# Fitting a nanobody to a sulfur carrier protein

Let's begin with a phenylalanine. It sits on a loop of our target, the molybdopterin synthase sulfur carrier subunit from Synechococcales, and offers its aromatic ring to our binder, a nanobody. Whenever I speak of a structure or an effect on binding, I mean something computed rather than measured.

Here is the target: MAVSADLPSQVQVRLFAGLREAMGWSEQLVELAPAADATPHQLWRQLGLQPAHPPAGVRVAINQQFATWDASLAAGDELAFLPPISGG

And here is the starting nanobody: EVQLVESGGGLVQPGRSLTLSCAASGFTGRVLLSGWYRQAPGKQRELVAAIDDEMEAYADSVKGRFTISRDNAKNSIYLQMNSLRPEDTALYYCARFVPLPWGSLKGFWGQGTQVTVSS

Modelled complex:
């Protein structure tokens, strides 16, 4: 078992626009579990975001780059959630 | 009436830069999110960049080359496109998003401005 001596195992989570308004916060620092499989999906659930299963159309960005819900998160990453968009 | 008018497209050689502009008018509610989308022939429309009051985010294919910005005094958003490549060729749309219940957004789109990158 490897000990990470260099960085806290944390990810900065941020919410875009309508999600920020609905949840009432804009950013939180989240501790990663020691298991290696931290993903945006896992952090959505870990943060208790509503609804517990993310709605279709919510997007994720890691370090300002759109990513998939199954992407691996590393310590020091910034994860952002973007709201779903209805067509006009 | 909401209107979004894009400008700044054109034909350019690879490696060059363009700045797209999008002027908005007619919004009566708060715009929470703005973005640039593109659609190449035969492809699905893709979100290229998004910006709100606090953050911005980009598609993998343009990160580091494109920058979204806004000027609220002019009701405008911009896309600075550097190091253009032939695969950036597309019709570029600006979009503005207003709130809907539970945090989702309703989108309004412009008619698009063509960017063609070819030698």

We number each chain sequentially, without an antibody scheme, so that phenylalanine is target F16. Around it gather the binder's L33, from CDR1, and D52, M55 and A57, from CDR2. CDR2 also reaches target R20 and the loop from Q64 to F66, while CDR3 lies along target P83 to S86. We compare each variant with the parent, meaning the best design so far.

## 1. S34M

Following S34M in CDR1, predicted binding is essentially unaltered. Neither serine nor methionine keeps hold of the target here. Elsewhere, binder L33 picks up target P83, and binder W102 meets target M23 and Q50, with no evident benefit. The starting design remains our parent.

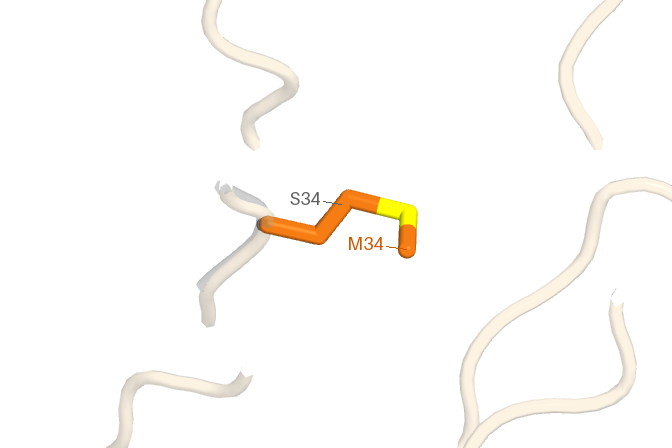
S34M has no target residue near enough to draw; close-ups show the old side chain in gray, the new in orange and target residues in blue. Throughout, dashed lines are the polar contacts of just the one model drawn; the discussion ignores those that don't recur across predictions.

## 2. F97E

Incorporating F97E in CDR3 is predicted to leave affinity about the same. The phenylalanine rests against target I85, whereas the glutamate hydrogen-bonds to the backbone of target S86. Binder L33 and Y37 gain packing, while binder L105 lets go of the target. These changes may cancel, and we keep the parent.

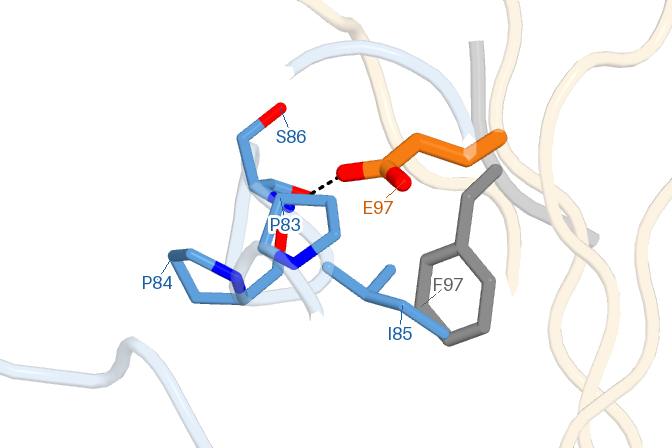
F97E beside target P83, P84, I85 and S86.

## 3. A57G

We can annotate A57G, in CDR2, as affinity-reducing in the model. Alanine's methyl group nestles among target F16, Q64 and F66, and without it the nanobody cannot be placed with confidence. Glycine both removes packing and loosens the backbone, so either could be responsible. Alanine stays.

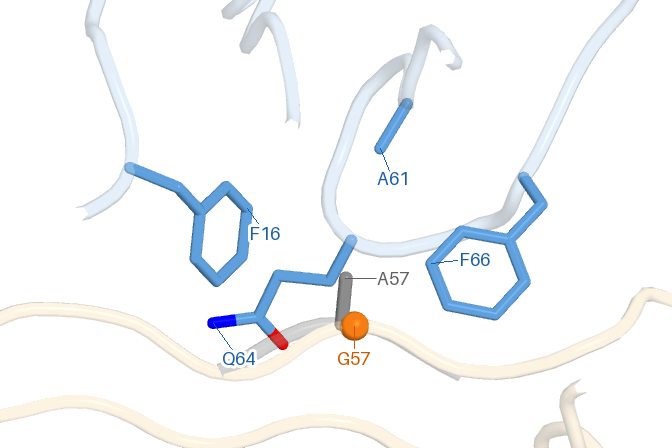
A57G among target F16, A61, Q64 and F66.

## 4. M55G+F108Y

Now M55G+F108Y, and its predicted consequence for complex formation: a large loss. In CDR2, M55 lies across target R14, L15 and F16, while F108 in CDR3 has no lasting contact. The variant yields no reliable bound structure. I suspect the missing methionine packing, but we cannot separate the mutations, and neither goes forward.

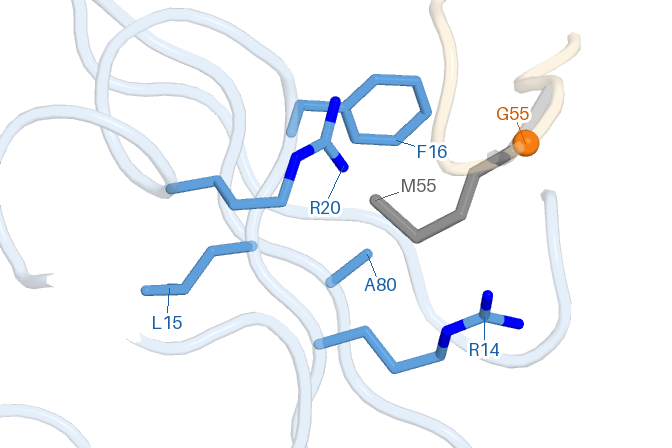
M55G, with the variant laid onto the parent's pose, near target R14, L15, F16 and R20.

## 5. E56T

After E56T in CDR2, modelled binding is much as before. Glutamate and threonine alike only graze target F16 and Q64, so the charge here seems to matter little. The parent stands.

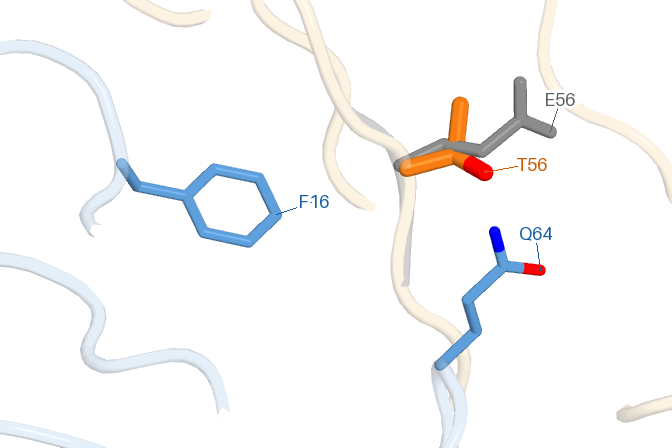
E56T next to target F16 and Q64.

## 6. S104W

Introducing S104W in CDR3 is not expected to alter affinity appreciably. Serine touches target P84, and the broad indole extends that contact to I85 and S86. But binder G107 loses its backbone hydrogen bond to target S86, perhaps offsetting the extra packing. We leave it behind.

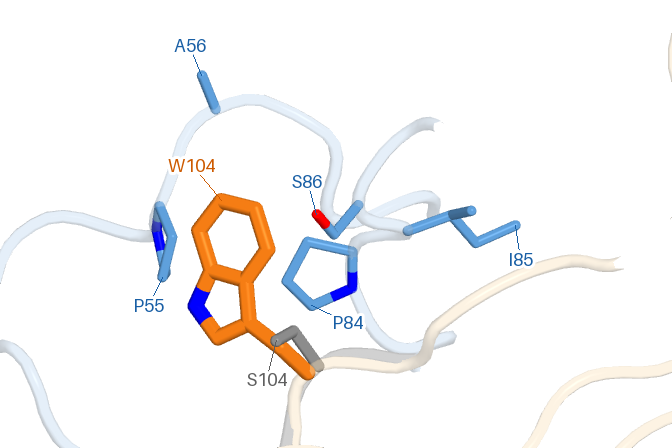
S104W with target P55, A56, P84, I85 and S86.

## 7. G103R

G103R, also in CDR3, goes down as affinity-neutral by prediction. Glycine brushes target G18, L19, A22, P83 and P84; arginine settles against A22, and binder L33 gains target P83. That added packing apparently counts for little, and the parent is unchanged.

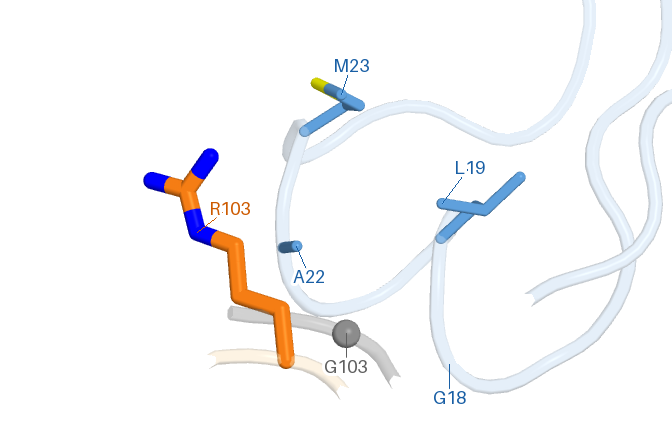
G103R near target G18, L19, A22 and M23.

## 8. D52F

For D52F in CDR2, the computed consequence is a large loss of binding. Consider what the aspartate does: it packs against target F16 and A17, accepts a hydrogen bond from the A17 backbone, and forms a salt bridge with R20. A phenyl ring can do none of that polar work, which may be why no convincing complex emerges. We keep D52.

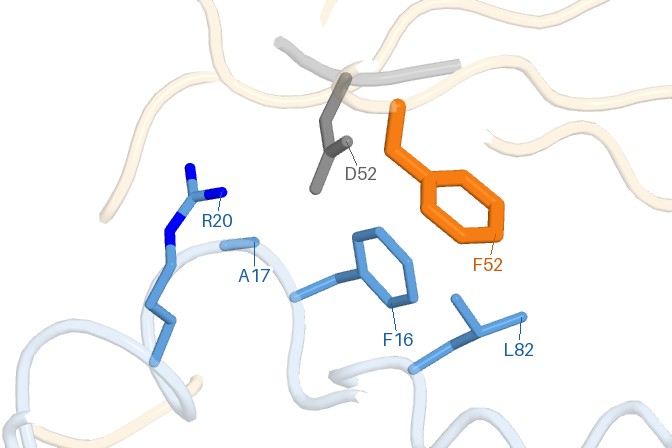
D52F facing target F16, A17, R20 and L82.

## 9. A59V+G107A

Following A59V+G107A, predicted binding is reduced. In CDR2, valine presses on target F66, which alanine only skims. In CDR3, position 107 gives up its backbone hydrogen bond to target S86, and framework L47 also loses target R59. Since that hydrogen bond disappears in S104W without a net penalty, it may not be the explanation. We cannot assign the loss to either mutation, and we drop both.

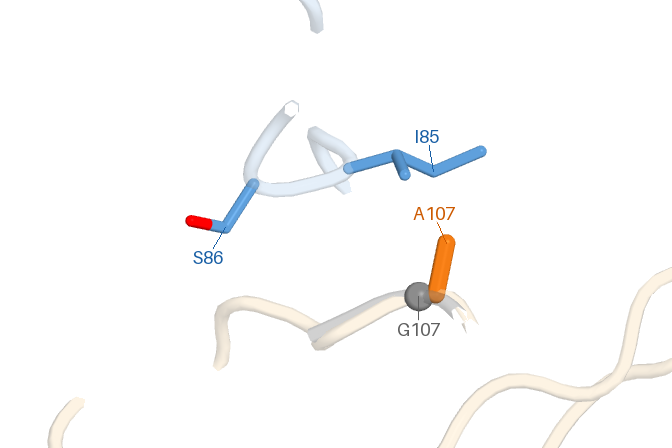
G107A alongside target I85 and S86.

## 10. D52I

Incorporating D52I is predicted to reduce affinity sharply. The aspartate's contacts with target F16, A17 and R20 give way to an uncertain placement of the whole nanobody. Isoleucine is smaller than phenylalanine and also fares badly, which suggests that the missing carboxylate matters more than the bulk of a ring. The parent stays.

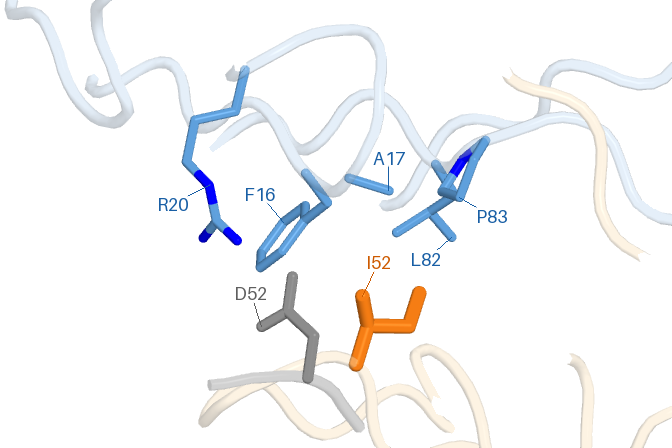
D52I with target F16, A17, R20, L82 and P83.

## 11. L33Y+W102L

The predicted annotation for L33Y+W102L is affinity-neutral. In CDR1, tyrosine keeps leucine's contact with target F16 and adds P83 and I85. In CDR3, position 102 loses its faint touch on target A22, and backbone hydrogen bonds from binder L105 to target P84 and binder G107 to target S86 disappear. It looks like an even trade, and we take neither mutation.

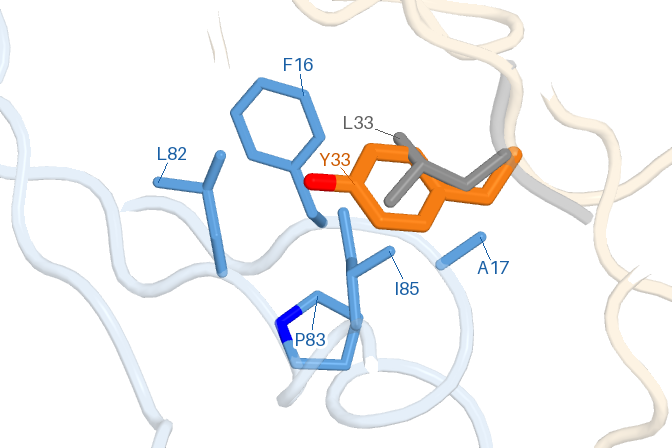
L33Y among target F16, A17, L82, P83 and I85.

## 12. D52L+Y58L

Next, D52L+Y58L in CDR2, and its modelled effect on complex formation: a steep loss. In the parent, D52 engages target A17 and R20, while the Y58 backbone pairs with that of target Q64 and F66. The variant has no dependable binding mode. Losing the aspartate could suffice, given the other replacements there, so we learn little about Y58L. Both are set aside.

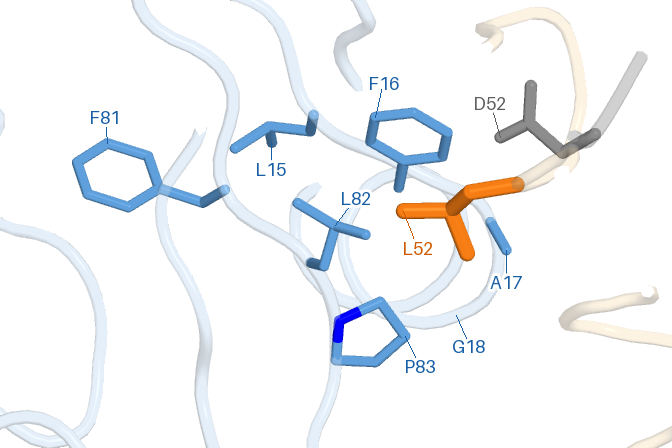
D52L, with the variant overlaid on the parent's pose, near target F16, A17, G18, L82 and P83.

## 13. Y58P

With Y58P, predicted binding is greatly reduced. Remember that this CDR2 residue holds target Q64 and F66 through its backbone. Proline has no amide hydrogen to donate and restricts the chain's shape, so it plausibly breaks that pairing, though we have no trustworthy complex to inspect. Tyrosine stays.

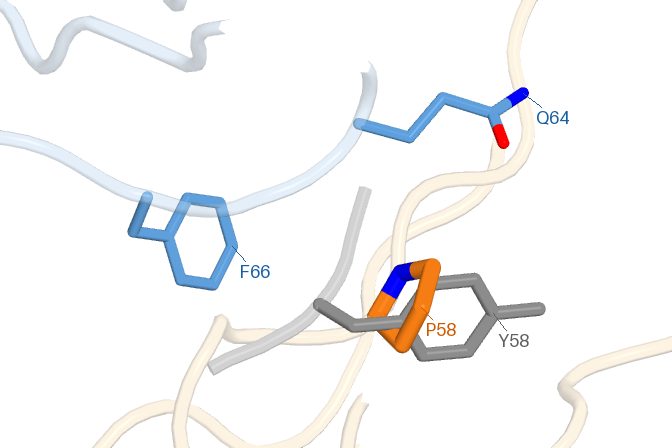
Y58P, with the variant placed on the parent's pose, beside target Q64 and F66.

## 14. S104G

Introducing S104G in CDR3 is expected to boost affinity. Glycine gives up serine's contact with target P84, and binder L105 and G107 lose their backbone hydrogen bonds to the target. Meanwhile, binder L33 gains packing against target P83 and I85. Perhaps a more flexible loop lets those hydrophobic surfaces meet, though the contacts alone hardly explain the gain. This variant becomes the parent.

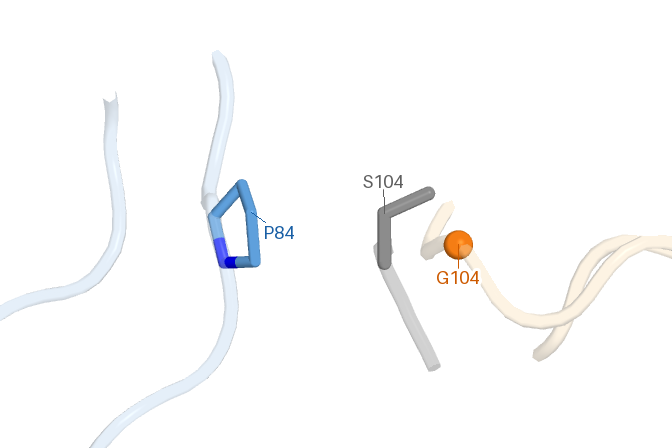
S104G next to target P84.

## 15. V31I

V31I, in CDR1, is annotated as affinity-enhancing in the model. Neither valine nor the slightly larger isoleucine makes a persistent contact with the target, so the interface offers no explanation. We carry it forward together with S104G.

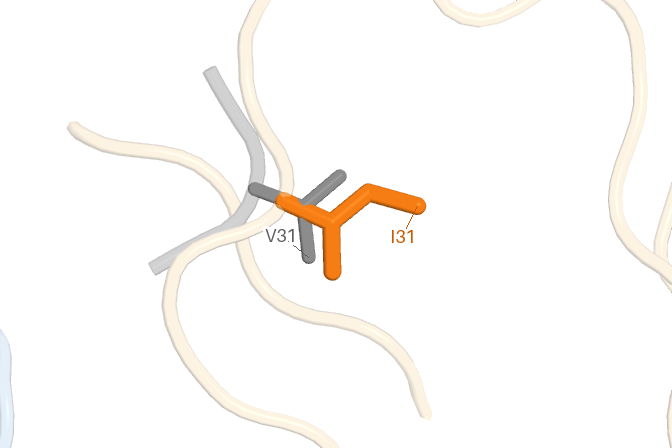
V31I, with no target residue close enough to be drawn.

## 16. E54R+M55L

Take E54R+M55L in CDR2, and its predicted consequence for complex formation: a gain. In the parent, E54 forms salt bridges with target R14 and R20. Arginine surrenders those and puts a like charge near R20, which ordinarily costs something. But it hydrogen-bonds to target S26, and binder D53 now pairs with R20, possibly compensating. Leucine keeps methionine's packing against target R14 and F16 while losing L15. We cannot credit either mutation alone, and we keep both.

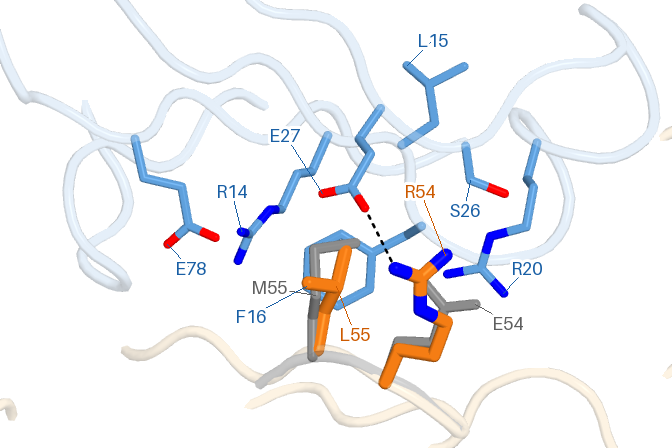
E54R+M55L with target R14, L15, F16, R20 and S26.

## What the target asks of a binder

Our best design overall is V31I+E54R+M55L+S104G. It has a confidently modelled interface and is predicted to bind far better than the start.

Here is its sequence: EVQLVESGGGLVQPGRSLTLSCAASGFTGRILLSGWYRQAPGKQRELVAAIDDRLEAYADSVKGRFTISRDNAKNSIYLQMNSLRPEDTALYYCARFVPLPWGGLKGFWGQGTQVTVSS

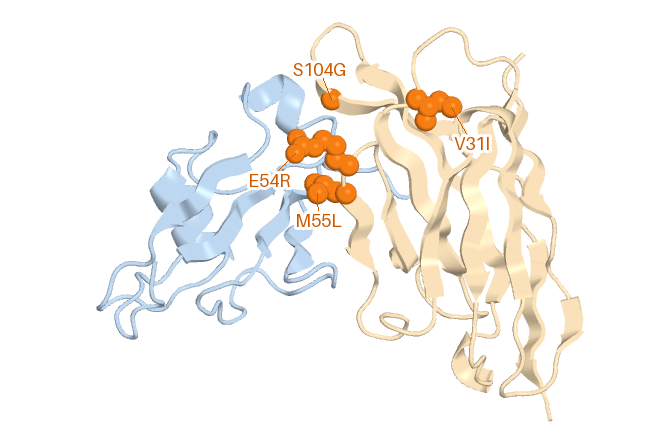
The whole final complex, with the target pale blue, the binder pale orange and the side chains of V31I+E54R+M55L+S104G as orange spheres.

So what do the predictions favor? Above all, they favor a CDR2 that closes around target F16. That means aspartate at binder position 52, reaching the target's A17 backbone and R20; a hydrophobic side chain such as leucine or methionine at 55; alanine's methyl at 57; and a backbone at 58 free to hydrogen-bond with target Q64 and F66. Arginine at binder position 54 is favored in the company of L55, with binder D53 also attending to target R20.

Around that core, binder L33 spans target F16, P83 and I85, with binder F97 and L105 adding hydrophobic cover nearby. From the framework, L47 meets target R59 and F66, D60 and K63 meet target Q65, and W109 meets target S86 and G87. The predictions also prefer glycine at binder position 104 and isoleucine at 31, for less clear reasons, while extra bulk at 103 or 104 brings no advantage.

What they warn against is a hydrophobic replacement for binder D52, glycine at 57 and probably at 55, proline at 58, and the pair A59V+G107A.